What does a histidine ask of a partner? It offers an aromatic ring, some polarity and, at times, a positive charge, and one such residue sits among greasy neighbors on the surface we want to cover. The target is a PRD domain-containing protein from the Bacillus cereus group; PRDs are regulatory domains known for conserved histidines that can be phosphorylated.

Target sequence: MIQEKLVVLRDSNTIDESVYGYAQATISLLKNNNIIKEDDEADGFITHLAMATERQRKGEAVDPMDSLVAEQIELDPNAKQAKQQWAEIAELSPISFHENELNFLYLHIITLLSNR

Starting binder sequence: NRYIKVIIKIIKKEFIKYEKEIRKYNKKTKDIKLQIKLIEIFLEYFSENVLFQIIMLYKKMLKELKKKK

The two are predicted to dock like this:
Amino acid sequence: MIQEKLVVLRDSNTIDESVYGYAQATISLLKNNNIIKEDDEADGFITHLAMATERQRKGEAVDPMDSLVAEQIELDPNAKQAKQQWAEIAELSPISFHENELNFLYLHIITLLSNR
Amino acid sequence: NRYIKVIIKIIKKEFIKYEKEIRKYNKKTKDIKLQIKLIEIFLEYFSENVLFQIIMLYKKMLKELKKKK
């Protein structure tokens, strides 16, 4: 479950305390926006967010998403809402995200939105 | 077909990323119970990243087939 996973990630020093707090604030934001009702609904997205944020802290980059997948993300019915949600989530972050992370973040939010 | 090649590429990229992260963080952790939990988290993380990308790719393929009709 996401709360146990976040504790494991923090206690193992996989993420630091600031990334842990950002992940918790993002869970609260998603609840306040009625995107989720329970923490565990955002399990995959929050896990990905925590790892992506830690990569920014360490100056690490990922390879860009395959262009065929990225093109389909842009066309998804939930793409607009996912980008709007991401704008609010990114505002909570003390760190900017590398452009190569964005489609993976959109993908997870799209998946979260489609499961409602 | 070209989608199979893309799927293989996705799996390879995600596995390399997953392997790097396990090596990086698991070696730092000396607690075996914590190591096991980390491996479980990263395996799920890898599986989801692959699955979600493949789903998008199949949505694209379905759209292309529907346009042919």
């Amino acid at each position: 479950m996401i709360q146990e996973k976040l504790v494991v990630l923090r206690d193992s020093n996989t993420i630091d305390e600031s990334v842990y707090g950002y992940a918790q604030a993002t869970i609260s934001l998603l609840k306040n926006n009625n995107i989720i009702k329970e923490d565990d609904e955002a399990d995959g997205f929050i896990t990905h967010l925590a790892m992506a944020t830690e990569r920014q802290r360490k100056g690490e980059a990922v390879d860009p998403m395959d262009s065929l997948v990225a093109e389909q993300i842009e066309l998804d019915p939930n793409a607009k809402q996912a980008k709007q949600q991401w704008a609010e989530i990114a505002e909570l972050s003390p760190i900017s995200f590398h452009e190569n992370e964005l489609n993976f973040l959109y993908l997870h939010i799209i998946t979260l939105l489609s499961n409602r | 077909n070209r989608y199979i090649k893309v799927i293989i590429k996705i799996i390879k990229k995600e596995f390399i990323k997953y392997e790097k992260e396990i090596r990086k963080y698991n070696k730092k952790t000396k607690d075996i119970k914590l190591q096991i939990k980390l491996i479980e988290i990263f395996l799920e993380y890898f599986s989801e990243n692959v699955l979600f990308q493949i789903i998008m790719l199949y949505k694209k393929m379905l759209k292309e087939l529907k346009k042919k009709k």

That histidine is the target's His108, with Leu107 and Thr111 beside it. Elsewhere the site offers greasy Val8, Met51, Leu68 and Val69, and charged Lys5, Arg55, Glu71 and Asp76. The binder is a 69-residue minibinder whose two helices lie across it. Every structure and every outcome here is computed by a prediction model, and nobody has yet checked any of it at the bench.

## Four positions on helix 2

What if we reshape one face of the binder's second helix with I41L/F52M/M56A/K63Y? In the starting design, Ile41 packs on the target's Lys5 and Val8, Phe52 on Leu107, His108 and Thr111, and Met56 on Val69, Gln72, Ile73 and Leu107. Lys63 only grazes Gln72 and Leu75. Is this mutant predicted to loosen the binder's hold?

No, the predicted hold is about unchanged, so the starting design remains the current lead. Met52 keeps all of Phe52's contacts, while Ala56 keeps only Gln72. Leu41 now meets Lys5 and Leu9, and Tyr63 packs on Leu75. Perhaps the new aromatic contact offsets the smaller side chain at 56.

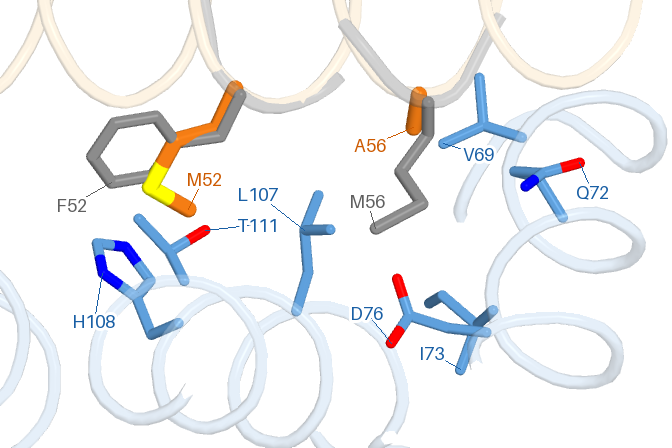
Close-up of M56A and F52M near target residues Val69, Leu107 and His108, with the old side chains gray, the new ones orange and the target's residues blue. In every panel, a dashed line is a polar contact in that particular model; some don't hold up in repeat predictions, and the text doesn't count them.

## Greasy and polar swaps, 42 to 57

What does F42L/F52L/Q53I/L57D do to predicted affinity? All four sit on helix 2. In the current lead, Phe42 packs on the target's Thr14 and Met51, Phe52 on Leu107, His108 and Thr111, Gln53 on Val69 and Leu107, and Leu57 on Leu68 and Val69.

It is predicted to lower affinity by a large margin, and the lead stays put. Leu52 keeps its predecessor's contacts, Leu42 keeps Met51 and Ile53 keeps Val69, but Asp57 touches nothing steadily. A likely reason is that a negative charge suits greasy Leu68 and Val69 badly, though four mutations arrive together and none can be blamed alone.

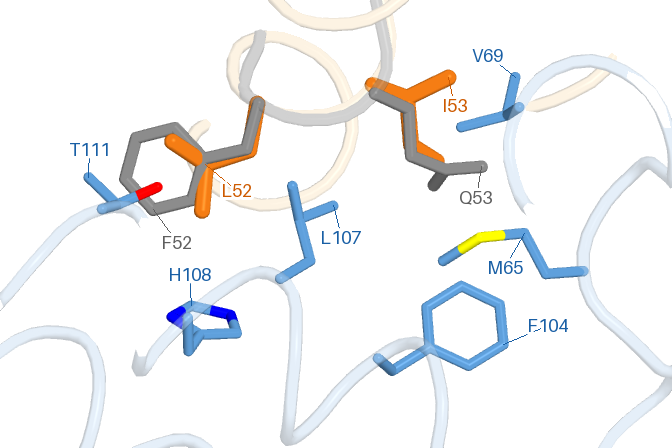
Close-up of F52L and Q53I near the target's Val69, Leu107 and His108.

## Two charged positions

Can a binder give up charges at its edges? Consider E21Y/K59H. Glu21, on helix 1, forms a salt bridge with the target's Arg55. Lys59, on helix 2, packs on Gln72 and pairs with Asp76. What happens to predicted binding?

It likely stays where it is, by the model's estimate, and the lead is kept. Tyr21 packs on Met51 and hydrogen-bonds to Arg55, while His59 still packs on Gln72 but no longer pairs with Asp76. It may be that tyrosine's polar group makes up for part of the lost charge pairing at Arg55.

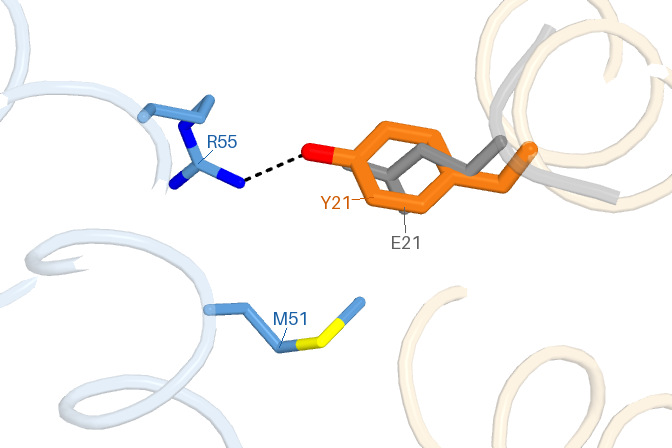
Close-up of E21Y near the target's Met51 and Arg55.

## The start of helix 2

Leu34 and Leu38 sit near the start of the binder's second helix, and both pack on the target's Val8 and Ser12. Suppose both turn polar, as L34D/L38T. Would this mutant earn a place in a budget reserved for predicted improvements?

It would not; binding is predicted to go down, and the lead stands. Asp34 has no steady contact, and Thr38 only brushes Val8, Ser12 and Thr14. The binder's Ile41 picks up Leu9, yet the links from Glu21 to Arg55 and from Tyr25 to Lys58 disappear. The probable reason is that the polar pair covers greasy Val8 poorly, and the two cannot be separated here.

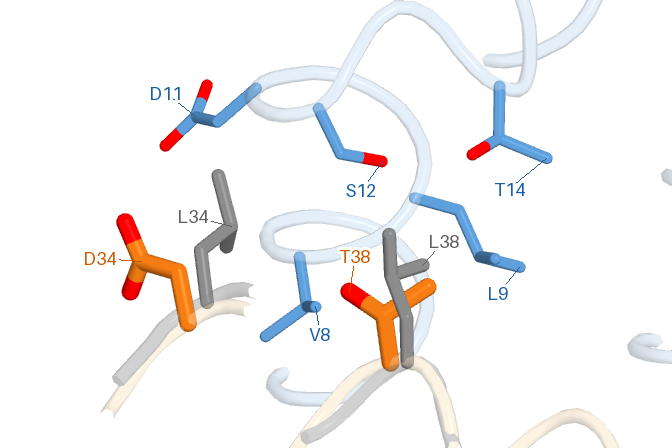
Close-up of L38T and L34D near the target's Val8, Ser12 and Thr14.

## A large ring at position 60

Is the E14D/K60W mutant predicted to bind worse? Glu14, on helix 1, just grazes the target's Phe104. Lys60, on helix 2, forms a salt bridge with Glu71 and packs on Gln72.

Yes, worse, according to the prediction, and the lead is unchanged. Trp60 packs on Gln72 and Leu75 but cannot pair with Glu71, and Asp14 touches nothing steadily. New salt bridges run from the binder's Lys9 to Asp66 and Lys13 to Asp63, while those linking Glu21 to Arg55 and Tyr25 to Lys58 are lost. With gains and losses this mixed, the contacts do not settle the cause.

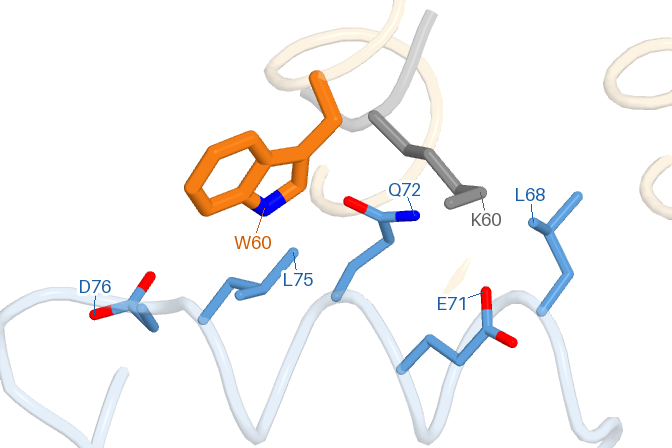
Close-up of K60W near the target's Glu71, Gln72 and Leu75.

## Smaller side chains on both helices

Now trim one residue on each helix: K24A/L34V. Lys24 pairs with the target's Glu60 but also sits near Lys58, a like charge. Leu34 packs on Val8 and Ser12. Is trimming them predicted to weaken the binder's hold?

No, the hold is expected to be about the same, and the lead does not change. Ala24 makes no steady contact, and Val34 only skims Ser12. Perhaps losing the attraction to Glu60 is balanced by relief from the repulsion near Lys58.

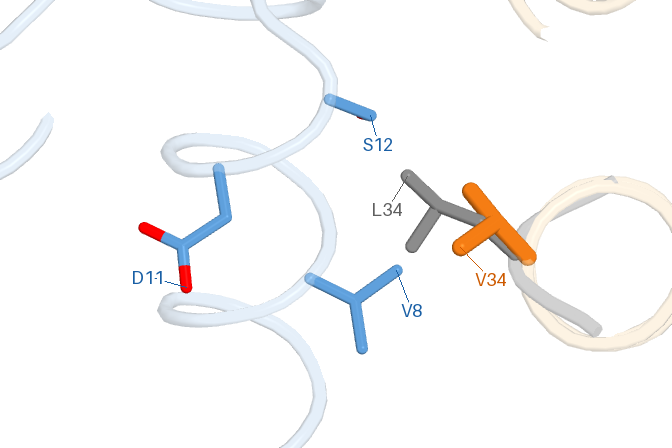
Close-up of L34V near the target's Val8, Asp11 and Ser12.

## A charge at 34, a ring at 48

What does L34K/E48Y do to predicted affinity? Both positions are on helix 2. Leu34 packs on the target's Val8 and Ser12, while Glu48 barely meets Gly44.

By prediction, it leaves affinity roughly alone, and the current lead carries on. Lys34 has no steady contact, but Tyr48 hydrogen-bonds to Asp43 and packs on Gly44, and Ile41 reaches Leu9. The contacts gained at 48 may pay for those lost at 34; the pair alone cannot prove it.

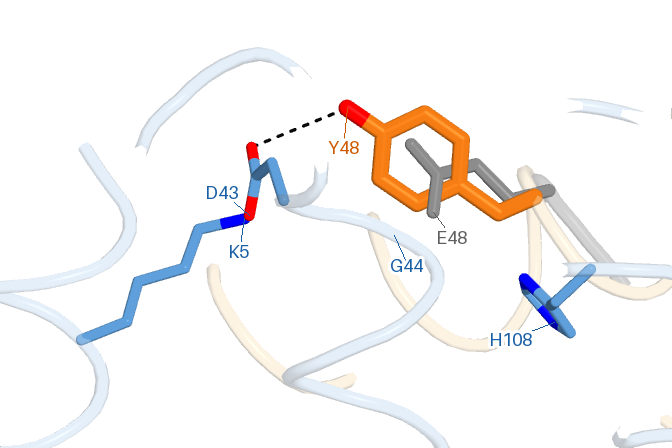
Close-up of E48Y near the target's Asp43, Gly44 and His108.

## Four scattered positions

What becomes of predicted binding in Y3Q/L34M/N49Y/Q53A? Tyr3, on helix 1, has no steady contact. On helix 2, Leu34 packs on the target's Val8 and Ser12, Asn49 hydrogen-bonds to His108, and Gln53 packs on Val69 and Leu107.

It likely goes down, and far down, in the model's view. The lead stays. Here the model cannot settle on a trustworthy placement for the binder, so there are no new contacts to read. Which mutation matters, and why, stays open.

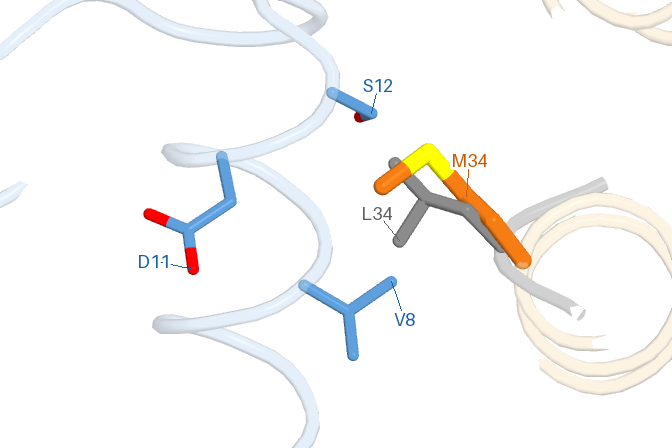
Close-up of L34M near the target's Val8, Asp11 and Ser12.

## Two aromatics replaced

What if two aromatic rings go at once, as in Y25S/F52L? Tyr25, on helix 1, packs on the target's Thr14 and hydrogen-bonds to Lys58. Phe52, on helix 2, packs on Leu107, His108 and Thr111. Does this mutant qualify if we fund only predicted improvements?

It qualifies: binding is predicted to go up, and Y25S/F52L becomes the current lead. Ser25 has no steady contact, but Leu52 keeps all three of Phe52's partners, and the binder's Glu48 now packs on His108. The Glu21 bridge to Arg55 is lost. Leucine is probably greasy enough to serve beside Leu107, though the contacts do not fully explain the gain.

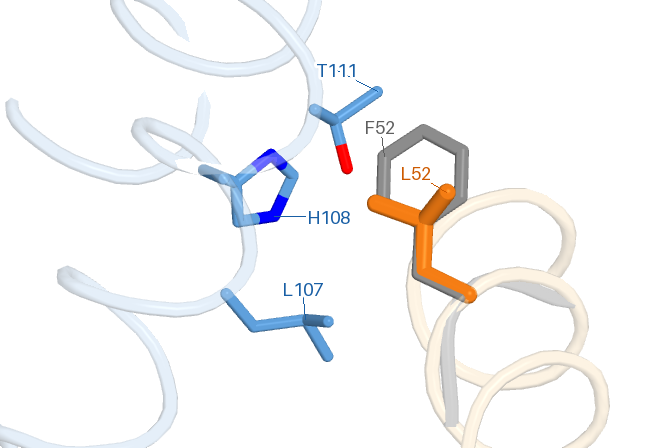
Close-up of F52L near the target's Leu107, His108 and Thr111.

## Around the target's Met51

From this new lead, take K17M/I32E/F42Y/Y45A. Lys17, on helix 1, packs on the target's Val62; Ile32, on helix 2, touches nothing steadily. Also on helix 2, Phe42 packs on Thr14 and Met51, and Tyr45 packs on Thr47, His48 and Met51 while hydrogen-bonding to His48 and Arg55. Is the mutant predicted to bind worse?

No, better, the model predicts, and all four mutations join the current lead. Met17 still packs on Val62, Glu32 remains without contact, and Tyr42 and Ala45 both keep Met51. Glu21 regains its salt bridge with Arg55, Ser25 hydrogen-bonds to Thr14, and Thr29 packs on Ser12. Perhaps removing Tyr45 leaves Arg55 freer to pair with the opposite charge of Glu21, but the credit belongs to the group.

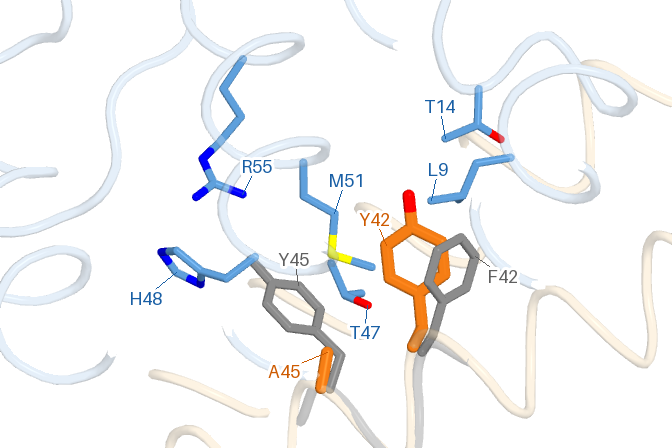
Close-up of Y45A and F42Y near the target's Thr14, His48, Met51 and Arg55.

## Charge beside Leu107

Is V6Y/L52R/Q53L/M56L predicted to reduce the binder's hold? Val6, on helix 1, grazes the target's Asp66 and Leu68. On helix 2, Leu52 packs on Leu107, His108 and Thr111, Gln53 on Val69, and Met56 on Val69, Gln72, Ile73 and Leu107.

Yes, and severely, by prediction; the lead holds its place. Tyr6 packs on Asp66 and Leu68, and Leu56 matches the contacts of Met56. Leu53 moves to Met65 and Phe104. Arg52 keeps Leu107 and hydrogen-bonds to Thr111 but loses His108. A charged arginine in a greasy spot is the likeliest trouble, though its companions may share in it.

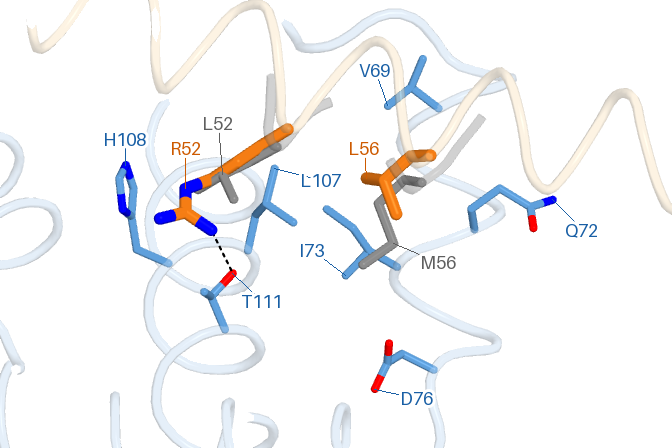
Close-up of M56L and L52R near the target's Val69, Leu107, His108 and Thr111.

## Positions 25 and 60

What does S25H/K60A do to predicted affinity? Ser25, on helix 1, hydrogen-bonds to the target's Thr14. Lys60, on helix 2, bridges to Glu71 and packs on Gln72.

It should leave affinity about level, the model suggests, and the lead is retained. His25 packs on Thr14 in place of the hydrogen bond, and Ala60 only grazes Gln72. The binder's Val6 packs on Asp66 again, and Tyr42 adds Thr14. These small packing gains may offset the lost charge pair.

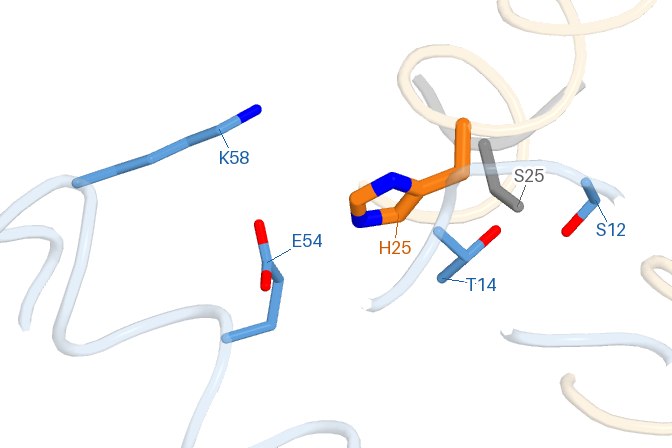
Close-up of S25H near the target's Ser12, Thr14 and Lys58.

## Facing Arg55 again

What happens to predicted binding in M17Y/E21L/L34H/L57M? On helix 1, Met17 packs on the target's Val62, and Glu21 packs on and pairs with Arg55, although Glu60 is a like charge nearby. On helix 2, Leu34 packs on Val8, Asp11 and Ser12, and Leu57 on Leu68 and Val69.

It likely goes down, on the model's evidence, so the lead stays. Tyr17 packs on and hydrogen-bonds to Arg55, Leu21 barely meets Met51, and His34 has no steady contact. Met57 keeps both of Leu57's partners. The binder's Lys24 also loses Glu60. One possible reason is that uncharged Leu21 cannot pair with Arg55, but the four changes are tangled together.

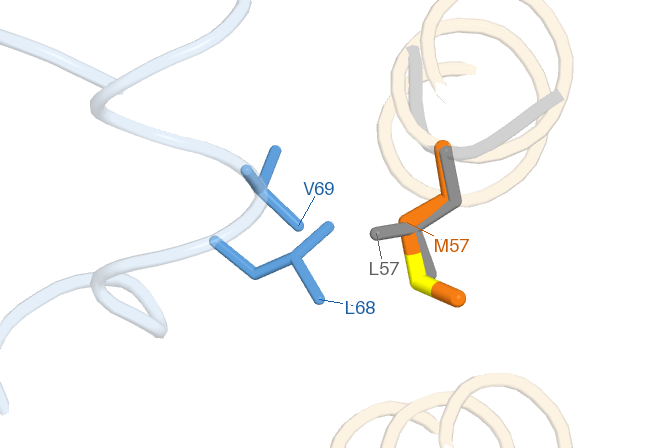
Close-up of L57M near the target's Leu68 and Val69.

## Positions 2 and 48

Would R2K/E48T qualify for that budget of predicted improvements? Arg2, on helix 1, touches nothing steadily, and Glu48, on helix 2, packs on the target's His108.

It would not; binding is predicted to be flat, and the lead is unaltered. Lys2 still makes no contact, and Thr48 merely brushes His108. Arginine to lysine preserves the charge, and the contact at 48 is perhaps a minor one.

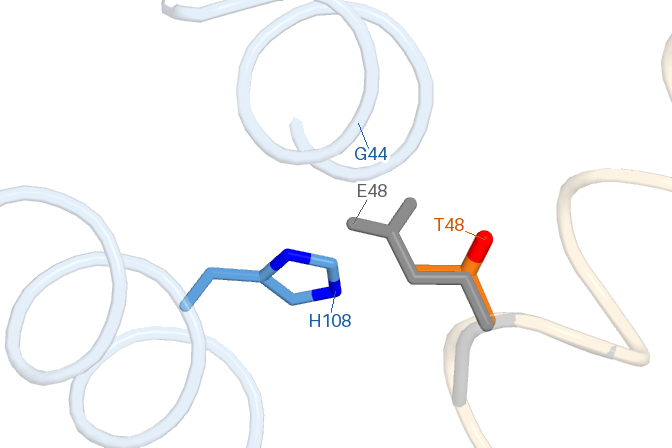
Close-up of E48T near the target's Gly44 and His108.

## A proline within helix 2

Is E14D/L38M/E44P/E48D predicted to bind worse? Glu14, on helix 1, grazes the target's Phe104. On helix 2, Leu38 packs on Val8 and Ser12, Glu44 bridges to Lys5 though it sits near like-charged Asp43, and Glu48 packs on His108.

Yes, far worse, the model predicts, and the lead survives. Met38 shifts to Leu9 and Thr14, Asp48 just grazes Gly44, and neither Asp14 nor Pro44 has a steady contact. Proline tends to disrupt helices, so it is the natural suspect, but not a proven one among four mutations.

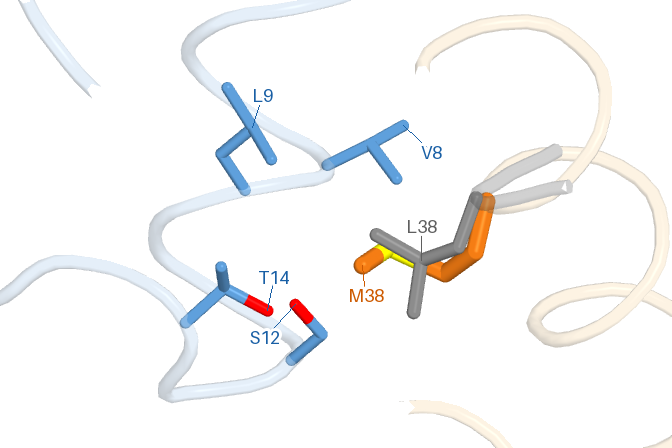
Close-up of L38M near the target's Val8, Leu9, Ser12 and Thr14.

## Positions 38 and 42 together

Is L38M/Y42K predicted to loosen the hold? Both are on helix 2: Leu38 packs on the target's Val8 and Ser12, and Tyr42 packs on Met51.

Yes, the hold is predicted to be reduced, and the lead is kept. Met38 retains Ser12 but not Val8, and Lys42 leaves Met51 for Thr14. Ser25 and Lys13, on helix 1, also lose contacts with Thr14 and Asp63. Lysine's charge is probably a poor match for greasy Met51, with L38M possibly adding to the cost.

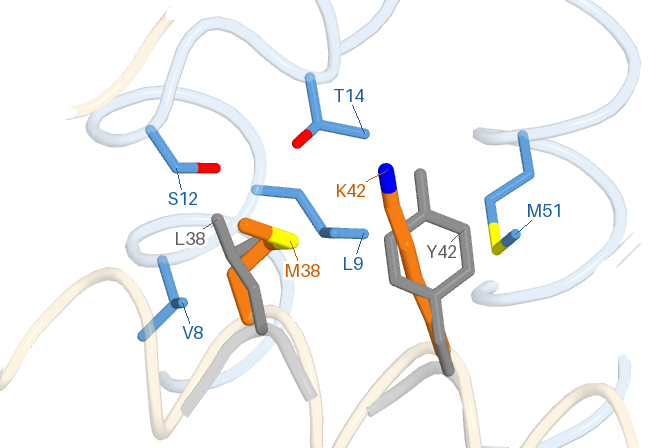
Close-up of L38M and Y42K near the target's Val8, Ser12, Thr14 and Met51.

## Charges rearranged

What does K37R/E44K/K59E/K63E do to predicted affinity? All are on helix 2. Lys37 packs on the target's Val8, Glu44 pairs with Lys5 near like-charged Asp43, Lys59 pairs with Asp76, and Lys63 grazes Gln72 and Leu75.

It is predicted to leave affinity about where it was, and the lead does not move. Arg37 keeps Val8 and pairs with Glu4, while Lys44 and Glu63 touch nothing steadily. Glu59 packs on Gln72 but sits near Asp76, a like charge. Charge pairs gained and lost may roughly cancel.

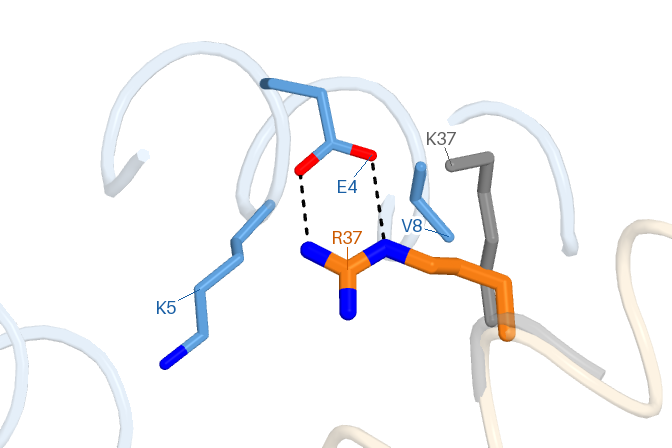
Close-up of K37R near the target's Glu4, Lys5 and Val8.

## Where we arrive

Which design leads at the end? It is the start carrying Y25S/F52L and then K17M/I32E/F42Y/Y45A, and it is predicted to bind better than the start.

Final binder sequence: NRYIKVIIKIIKKEFIMYEKEIRKSNKKTKDEKLQIKLIEIYLEAFSENVLLQIIMLYKKMLKELKKKK

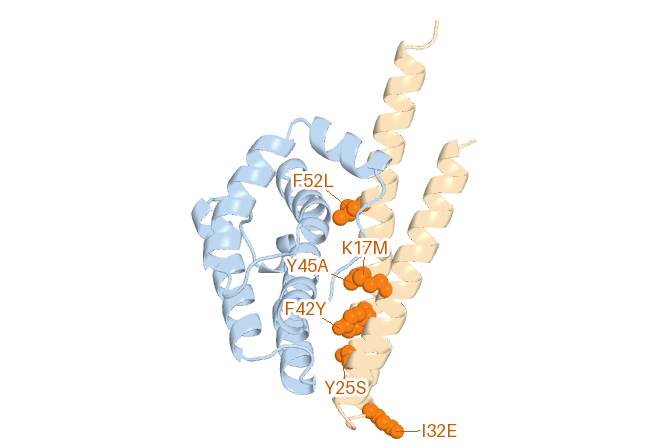
The whole final complex, with the target pale blue, the binder pale orange and the side chains that differ from the start shown as orange spheres.

## What this target wants

So what do the predictions favor? Mostly, a greasy strip along the binder's helix 2. Position 52 faces Leu107, His108 and Thr111, and phenylalanine, methionine and leucine all keep those contacts; arginine appears only in a mutant predicted to be much weaker. Position 57 wants a greasy side chain for Leu68 and Val69, and aspartate there looks a poor bet. Leu38 seems worth keeping against Val8, since each replacement loses most or all of that contact and comes with weaker predicted binding, always in company. At 42, an aromatic residue suits Met51, while alanine at 45 is enough beside it.

What about charge? An acid at 21 suits Arg55, although tyrosine is tolerated in the starting design. The salt bridges made from 44, 59 and 60 look less essential, since each is lost in some mutant whose predicted binding holds level.

And where is there freedom? Position 34 accepts valine or lysine in level mutants, and 48 accepts tyrosine or threonine. Gln53 deserves caution: every mutant that changes it is predicted to fall far, though it never changes on its own. Above all, the predictions favor avoiding charge against the greasy patches and proline within the helix.